How does a binder grip a surface crowded with carboxylates, yet interrupted by hydrocarbon? This site on a PqqD family protein from a Clostridiales bacterium mixes acidic and nonpolar side chains across helices and a connecting loop. The binder is an antibody Fv. All structures and binding outcomes here are computed predictions, not experimental findings.

Target: MKIKNGFILSRVGDDMVAVATGELSGEFSNLIVLNSVGTFLWEKLSAEGGADAESLASAVLEEYEIDEKTARADISVFLDRLSAAGILEN

Starting design: VH: QVQLQESGGGLVQPRGSLKLSCAASGFTFSDYNMNWVRQAPGKGLEWVARILIRFFSLATYYADSVRDRFTISRDDSQSMLYLQMNNLKTEDTGIYYCVRDKRRDNPAYWGQGTTLTVSS VL: DIQLTQSPSSLAVSAGEKVTMNCKSSQNLLFSRIKKNVLAWYRQKPGQSPKLLIYWASTRASGVPDRFTGSGSGTDFTLTISSVQAEDLAVYYCKQGNGQHTFGGGTKLEIK

A model of the two together, with the target as the first chain:
């Protein structure tokens, strides 16, 4: 899984926002607001080669003191939101 | 600079109630899981309660000794952590620390504590 | 719930000596997904709030001197101070948890 090329991250106050640029901006006109965990996952998904659910779970468990069941559940919700919005590519 | 400042401690009778507050500054409060940890006079550390960030659904955890008597909560807009304590017992006496969870490159941070005394 | 048992409860050594203290868990603390033992060591100097020394059993927190070494896996963990200094006078606690947290009873280190 990977974030489509053409998004940039920008800080607006205490939030991070993803904004579509270039040709992608015609498809995505709305700002995507990310909290710190959302930003953390977005950066992993934007990296070369993208990320899968297993690697995201490992990254969250190394970053936060949290149990695996909770981490996986919340990552799944986040990924479902991005997938439903058409932001992810394979 | 990271700061955690606890307040609201004092002298309370058994079966009484008290609410502790912790004001956070110097970091983005909404990005960190938070805890209360207590220490009875001359004793070791005892974890009391924990509340996660909104991404983790503000999930809460309690030590068995305080479950159903204490309620942890947070107000991210005011950068405040709270501990509502009901049906207080003499064994609840101690210093109560507000504690920010460690993240990978950010150490756990402890406030200076506020003292609760539960006595007749 | 998970219990942590620390030993010894106290010890006294001369400056420059090596100190070893132990933490035993009632359950395995190895988190297989990340291959890390979820155990931390804290130091509480007299009159001060605790400070993190070691996390994941063996990783030193930023700014912690090399003389502090964490080791062990599973249920048995050790904190070693290779050459004790006067400022190491403190109570040392092990801690576990990702949901609920648990502290050990502490080991008090005194300098003769």
């Amino acid at each position: 899984m990977k974030i489509k090329n053409g998004f940039i991250l920008s800080r607006v106050g205490d939030d991070m926002v993803a904004v579509a640029t270039g040709e992608l901006s015609g498809e995505f006109s709305n700002l995507i607001v990310l909290n710190s965990v959302g930003t953390f996952l977005w950066e992993k998904l934007s990296a070369e080669g993208g990320a899968d659910a297993e690697s995201l779970a490992s990254a969250v468990l190394e970053e936060y003191e949290i149990d695996e069941k909770t981490a996986r559940a919340d990552i799944s919700v986040f990924l479902d939101r991005l997938s439903a919005a058409g932001i992810l590519e394979n | 600079q990271v700061q955690l400042q606890e307040s609201g401690g004092g002298l309370v009778q058994p079966r009484g109630s008290l609410k502790l507050s912790c004001a956070a500054s110097g970091f983005t409060f909404s990005d960190y899981n938070m805890n209360w940890v207590r220490q009875a006079p001359g004793k070791g550390l005892e974890w009391v309660a924990r509340i996660l960030i909104r991404f983790f659904s503000l999930a809460t955890y309690y030590a068995d000794s305080v479950r159903d008597r204490f309620t942890i909560s947070r107000d991210d807009s005011q950068s405040m952590l709270y501990l509502q304590m009901n049906n207080l017992k003499t064994e609840d006496t101690g210093i109560y620390y507000c504690v920010r969870d460690k993240r990978r490159d950010n150490p756990a941070y402890w406030g200076q504590g506020t003292t609760l005394t539960v006595s007749s | 719930d998970i219990q942590l048992t620390q030993s010894p409860s106290s010890l006294a050594v001369s400056a420059g000596e090596k100190v070893t203290m132990n933490c035993k868990s009632s359950q395995n603390l190895l988190f297989s997904r990340i291959k890390k033992n979820v155990l931390a060591w804290y130091r509480q100097k007299p009159g001060q709030s605790p400070k993190l020394l070691i996390y994941w059993a063996s990783t030193r927190a930023s700014g912690v001197p090399d003389r502090f070494t964490g080791s062990g896996s599973g249920t048995d963990f050790t904190l070693t101070i290779s050459s004790v200094q006067a400022e190491d006078l403190a109570v040392y606690y092990c801690k576990q948890g990702n949901g609920q947290h648990t502290f050990g009873g502490g080991t008090k280190l005194e300098i003769k």

Numbering is sequential along each chain. Binder residues are marked VH or VL, and unmarked residues belong to the target. Each step edits the baseline, the best design so far.

Problem. What follows from VH Phe56→Gly, VH Asp101→Tyr and VL Phe31→His?

Solution. The variant scores far below the baseline and has no reliable modelled pose. In the baseline, VH Phe56 in CDR-H2 lies against Val60, Tyr64, Ile66, Thr70 and Asp74. Glycine offers no side chain to cover this patch, a plausible cause, though the other edits may contribute.

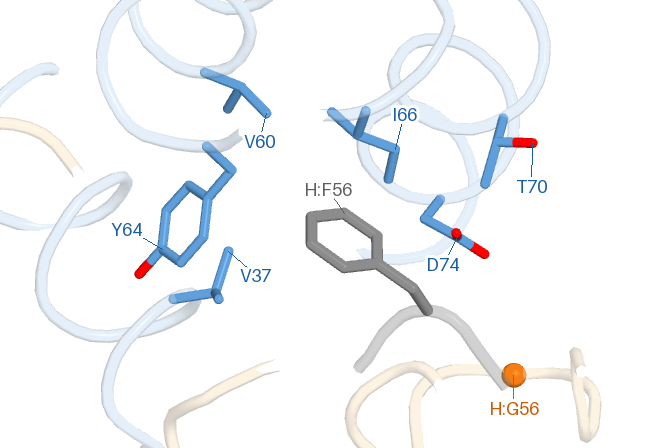
VH Phe56→Gly overlaid on the baseline pose near Val60, Tyr64 and Ile66, with the old residue gray, the new orange and the target blue. Dashes in these pictures mark polar contacts in a single prediction; the description keeps to bonds found in a majority of the models.

Problem. How do VH Phe55→Ile, VL Phe31→Ser and VL Asn98→Val fare?

Solution. By the model, binding is less likely, and the pose is uncertain. VH Phe55 originally meets Asn35, Val37, Leu41, Asp74 and Phe78, while VL Phe31 in CDR-L1 covers Leu61, Asp67 and Glu68. Removing both rings probably sacrifices packing at two separate patches.

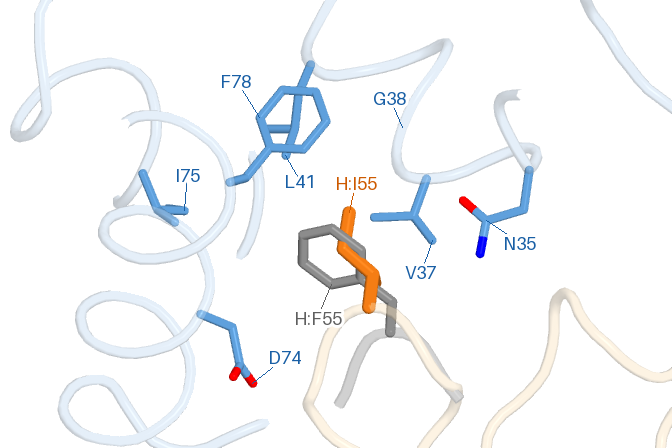
VH Phe55→Ile beside Val37, Leu41 and Phe78.

Problem. What about VH Phe56→Leu, VL Phe31→Tyr and VL Asn98→Arg?

Solution. This step scores below the baseline, without a dependable structure. Leucine is nonpolar but lacks a flat ring, and arginine may crowd Ile66 and Asp67, where VL Asn98 rests. Neither explanation is tested alone.

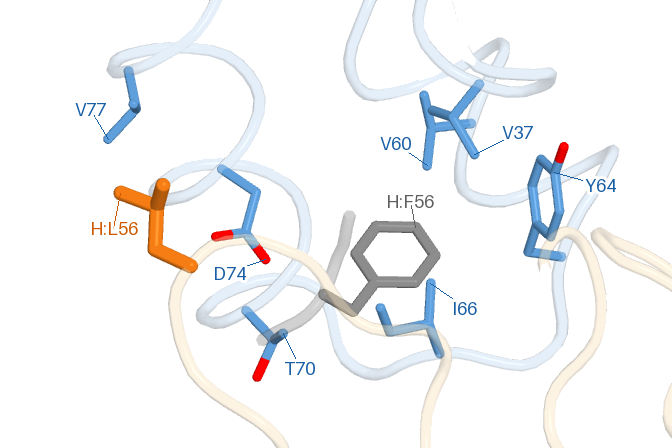
VH Phe56→Leu overlaid on the baseline pose near Val60, Tyr64 and Ile66.

Problem. Where do VH Ile53→Tyr and VH Arg103→Leu leave the design?

Solution. It scores far below the baseline and cannot be placed reliably. VH Arg103 in CDR-H3 normally forms a salt bridge with Glu63 and a hydrogen bond with Tyr64. Leucine's side chain can make neither. The added bulk at VH position 53, near Val37, may also interfere.

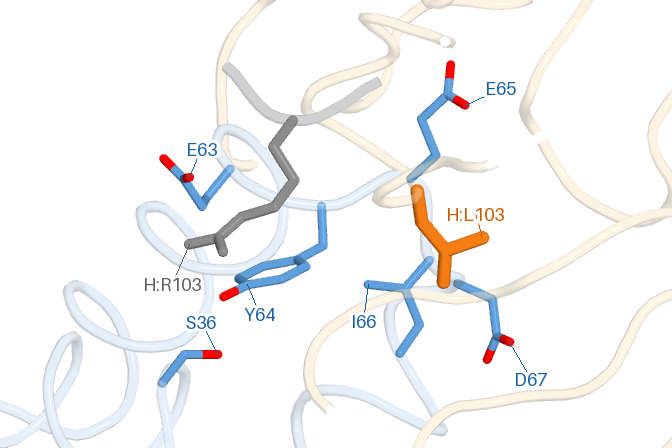
VH Arg103→Leu overlaid on the baseline pose near Glu63 and Tyr64.

Problem. What happens with VH Phe55→Ile and VH Asp101→Glu?

Solution. The model finds binding far less likely and settles on no clear pose. Isoleucine again replaces the ring facing Leu41 and Phe78. Glutamate keeps a negative charge near Glu65, and its longer reach could worsen the repulsion.

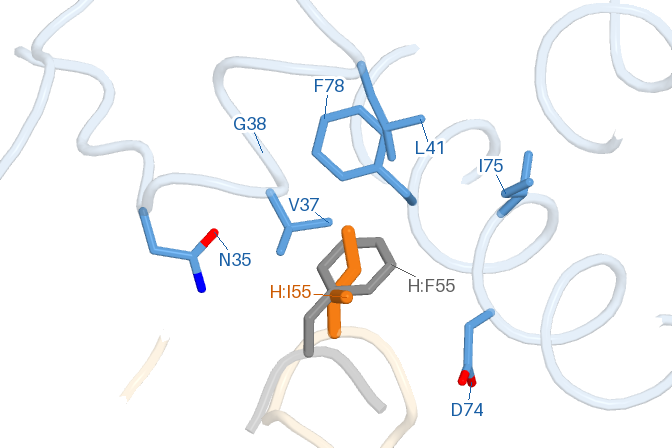
VH Phe55→Ile among Asn35, Val37, Leu41 and Phe78.

Problem. How do VL Phe31→Tyr and VL Gly99→Gln compare with the baseline?

Solution. They score above it and are carried forward. VL Tyr31 keeps a ring against Leu61 and Asp67, though not Glu68, and VL Gln99 in CDR-L3 adds contact with Asp67. Neutral polar groups plausibly suit this acidic loop. Elsewhere, VH Arg103 gains packing against Glu63, while VH Leu52 leaves Ile66 and VH Tyr61 loses its hydrogen bond to Asp67.

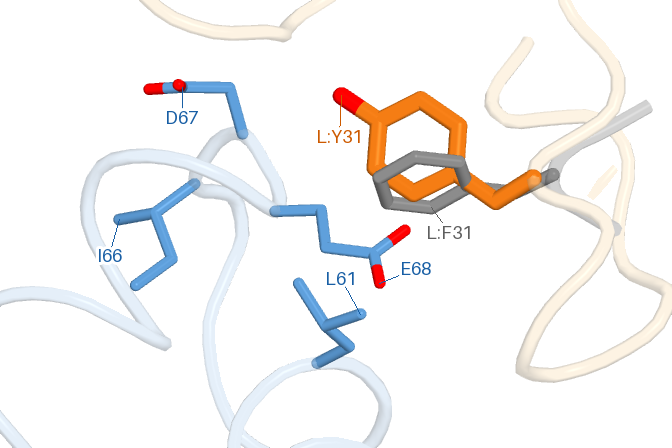
VL Phe31→Tyr beside Leu61, Asp67 and Glu68.

Problem. What is the effect of VH Arg104→Lys with VL Arg33→Thr?

Solution. The pair scores below the baseline. VH Arg104 has a salt bridge to Glu62 and a backbone hydrogen bond to Glu63, whereas lysine only grazes them. Its neighbour VH Arg103 also loses the Glu63 salt bridge. VL Thr33 trades salt bridges with Glu54 and Glu68 for a hydrogen bond to Glu68. The combined loss of charge pairing may explain the decline.

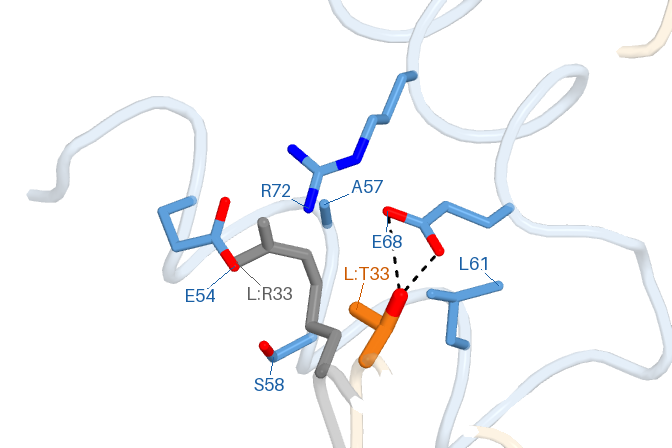
VL Arg33→Thr near Glu54, Leu61 and Glu68.

Problem. What results from VH Leu52→Phe, VH Phe56→Ser and VL Tyr31→Gly?

Solution. Binding becomes far less likely by the model, with no trustworthy pose. Small residues replace the rings covering Val60 and Leu61. A new ring at VH position 52, which has no stable contact in the baseline, apparently cannot compensate.

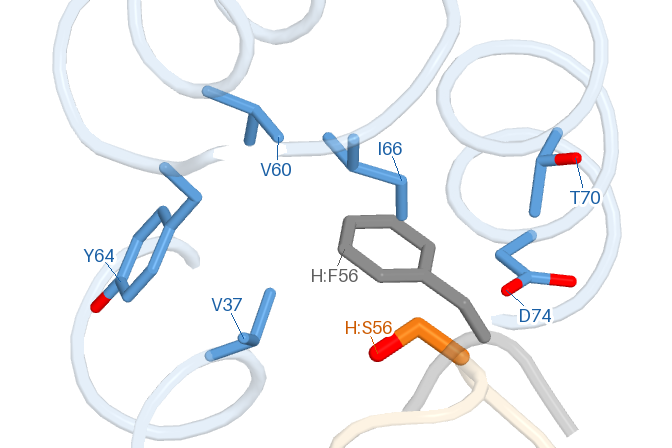
VH Phe56→Ser facing Val60, Tyr64 and Ile66.

Problem. How does VL Arg33→Thr fare alongside VL Gly97→Tyr?

Solution. This combination scores above the baseline and replaces it. VL Thr33 fits against Ala57, Ser58 and Leu61 and hydrogen-bonds to Glu68 and Arg72, whose positive charge previously sat close to the binder's arginine. VL Tyr97 lies against Glu65, which gains hydrogen bonds from VH Asn33 and VH Lys102, although salt bridges to Glu62 and Glu65 disappear. Since the same threonine also appears in a losing step, its partner edit seems to matter.

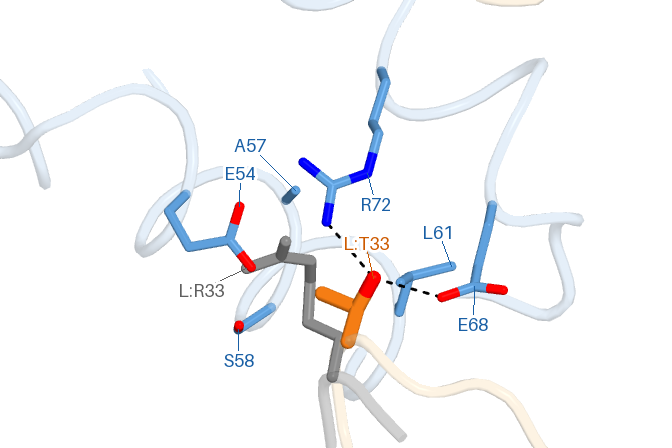
VL Arg33→Thr among Ala57, Ser58, Leu61, Glu68 and Arg72.

Problem. What do VH Asp31→Tyr and VH Phe55→Trp do?

Solution. Together they score far below the baseline. VH Tyr31 in CDR-H1 touches Ser36 but loses aspartate's hydrogen bond to it. Tryptophan keeps most of phenylalanine's contacts, gaining Gly38 and losing Asp74, and VH Lys102 loses its backbone bond to Glu65. The larger ring may fit poorly, but these modest changes hardly explain so large a drop.

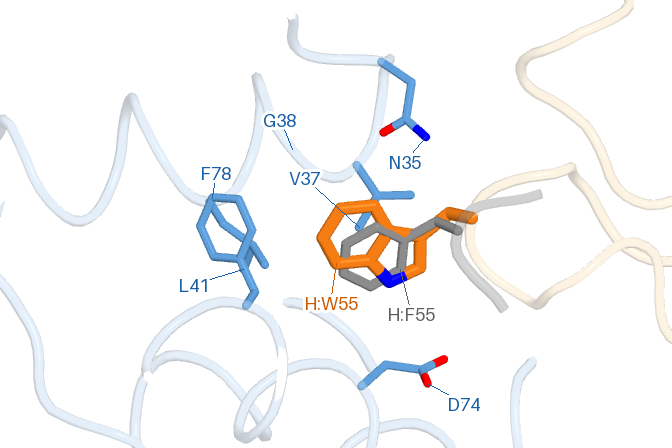
VH Phe55→Trp beside Val37, Gly38, Leu41 and Phe78.

Problem. How does the design respond to VH Phe55→Asn, VH Phe56→Met and VH Lys102→Trp?

Solution. It is far less likely to bind, by the model. VH Asn55 and VH Met56 merely brush the surface that the rings covered, and CDR-L1 loses backbone hydrogen bonds to Glu68. VH Trp102 adds packing against Tyr64 and hydrogen bonding to Glu65, but these gains seem unable to replace the nonpolar contacts of CDR-H2.

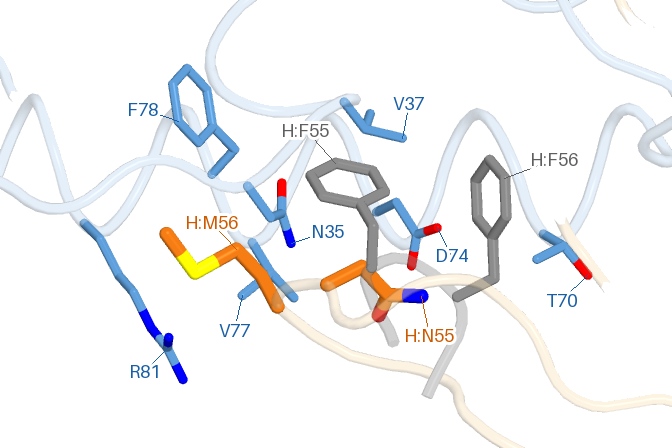
VH Phe55→Asn and VH Phe56→Met near Asn35, Val37, Asp74 and Phe78.

Problem. What comes of VL Tyr31→Asn and VL Ile34→Tyr?

Solution. The result scores far below the baseline, and its placement is unresolved. Both original side chains touch Leu61, with VL Ile34 also meeting Ser58 and Glu62. Asparagine may cover too little of this helix, while tyrosine may be too bulky for isoleucine's place.

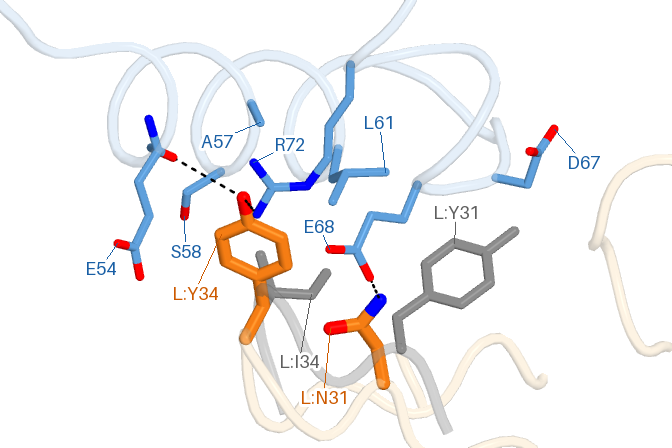
VL Ile34→Tyr and VL Tyr31→Asn around Ser58, Leu61 and Asp67.

Problem. Where do VH Ile53→Met and VH Phe56→Tyr land?

Solution. They score far below the baseline. Methionine gains contact with Val37 and Tyr64, but VH Tyr56 loses Val60, Tyr64 and Thr70, and VH Phe55 slips off Leu41. Burying a hydroxyl without a partner is costly, so tyrosine may unseat the loop, though methionine could also shift it.

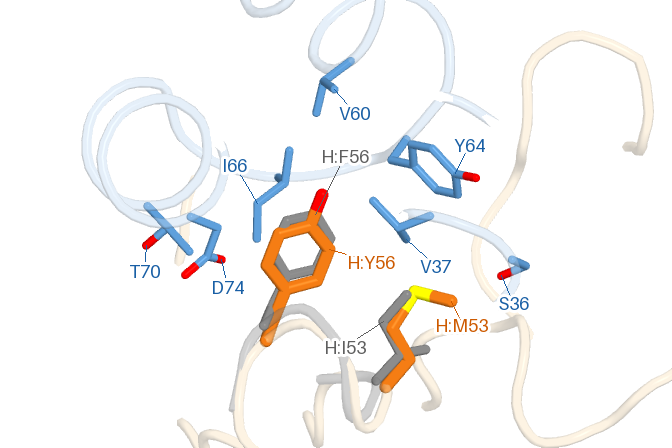
VH Phe56→Tyr and VH Ile53→Met near Val37, Val60, Tyr64 and Ile66.

Problem. What follows from VH Asn33→Gln, VH Asp101→Ala and VH Lys102→Arg?

Solution. The model makes this design more likely to bind, and it becomes the baseline. VH Gln33 preserves the hydrogen bond to the Glu65 backbone. VH Arg102 only skims Glu62, Glu63 and Glu65, giving up lysine's backbone bond, and VL Gln99 leaves Asp67. The gain may therefore be electrostatic: alanine removes a carboxylate beside Glu65 while arginine keeps a positive charge nearby.

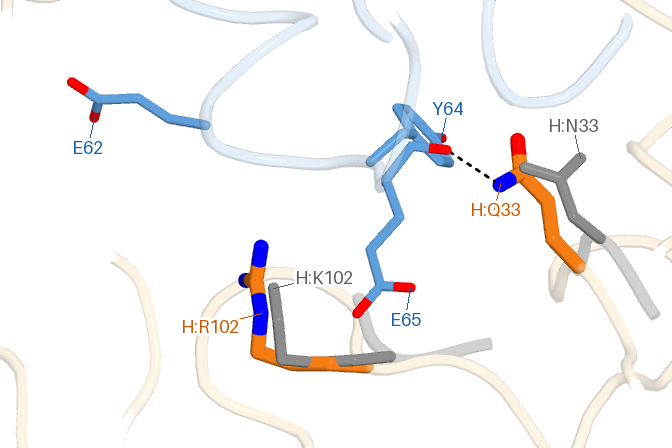
VH Lys102→Arg and VH Asn33→Gln near Glu62, Tyr64 and Glu65.

Problem. How do VL Ser32→Pro, VL Thr33→Leu and VL Ile34→Thr perform?

Solution. This step scores below the baseline. Proline, which lacks an amide hydrogen, loses the backbone bond to Glu68. Leucine still contacts the helix but gives up hydrogen bonds to Glu68 and Arg72, and VL Thr34 no longer reaches Glu62. Packing alone seems insufficient for CDR-L1.

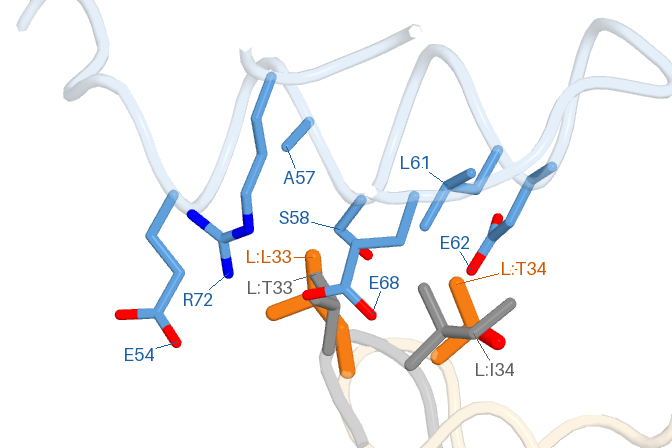
VL Thr33→Leu and VL Ile34→Thr beside Ser58, Leu61, Glu62 and Glu68.

Problem. What happens with VH Asp31→Leu, VH Leu52→Val and VH Phe55→Lys?

Solution. Binding is predicted to be far less likely. VH Leu31 loses the Ser36 hydrogen bond, VH Val52 stays peripheral, and VH Lys55 retains only Asn35 and Val37. VH Phe56 also leaves Val60, and VH Arg103 leaves Tyr64. Even on an acidic target, a charge probably suits the Leu41 and Phe78 patch poorly.

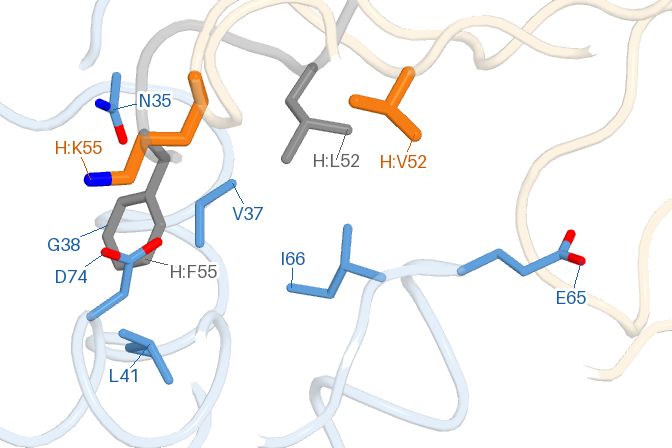
VH Phe55→Lys and VH Leu52→Val near Val37, Leu41 and Ile66.

The best design carries VH Asn33→Gln, VH Asp101→Ala, VH Lys102→Arg, VL Phe31→Tyr, VL Arg33→Thr, VL Gly97→Tyr and VL Gly99→Gln. It scores far above the start, with moderate confidence in its predicted interface.

Final design: VH: QVQLQESGGGLVQPRGSLKLSCAASGFTFSDYQMNWVRQAPGKGLEWVARILIRFFSLATYYADSVRDRFTISRDDSQSMLYLQMNNLKTEDTGIYYCVRARRRDNPAYWGQGTTLTVSS VL: DIQLTQSPSSLAVSAGEKVTMNCKSSQNLLYSTIKKNVLAWYRQKPGQSPKLLIYWASTRASGVPDRFTGSGSGTDFTLTISSVQAEDLAVYYCKQYNQQHTFGGGTKLEIK

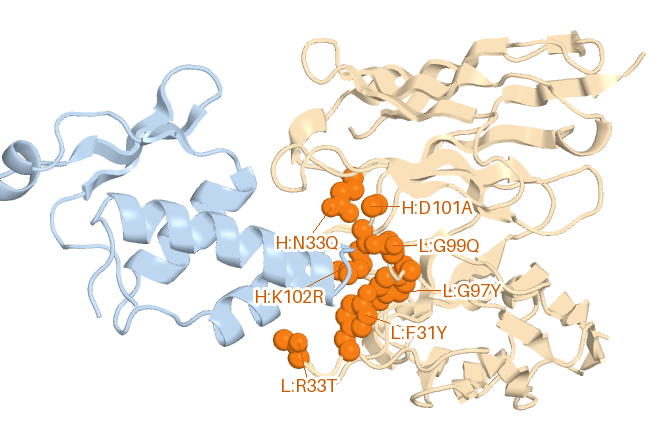
The final complex, with the target pale blue, the binder pale orange and side chains that differ from the start as orange spheres.

The predictions favor phenylalanine at VH positions 55 and 56, covering the nonpolar surface around Val37, Leu41, Phe78, Val60 and Ile66. Every step that replaces either scores lower, even with another aromatic, although each includes other edits. Around Leu61 they favor a ring at VL 31, isoleucine at VL 34, and small polar residues at VL 32 and VL 33 that hydrogen-bond to Glu68.

Along the acidic stretch, the preferred arrangement has arginines at VH 103 and VH 104 by Glu63, tyrosine at VL 97 against Glu65, and a small neutral residue at VH 101. VH Gln33 and VH Arg50 hold the Glu65 backbone, and VH Asp31 bonds to Ser36. The predictions argue against shrinking, enlarging or adding polarity to the paired phenylalanines, leaving a carboxylate beside Glu65, and trading hydrogen bonds for hydrocarbon.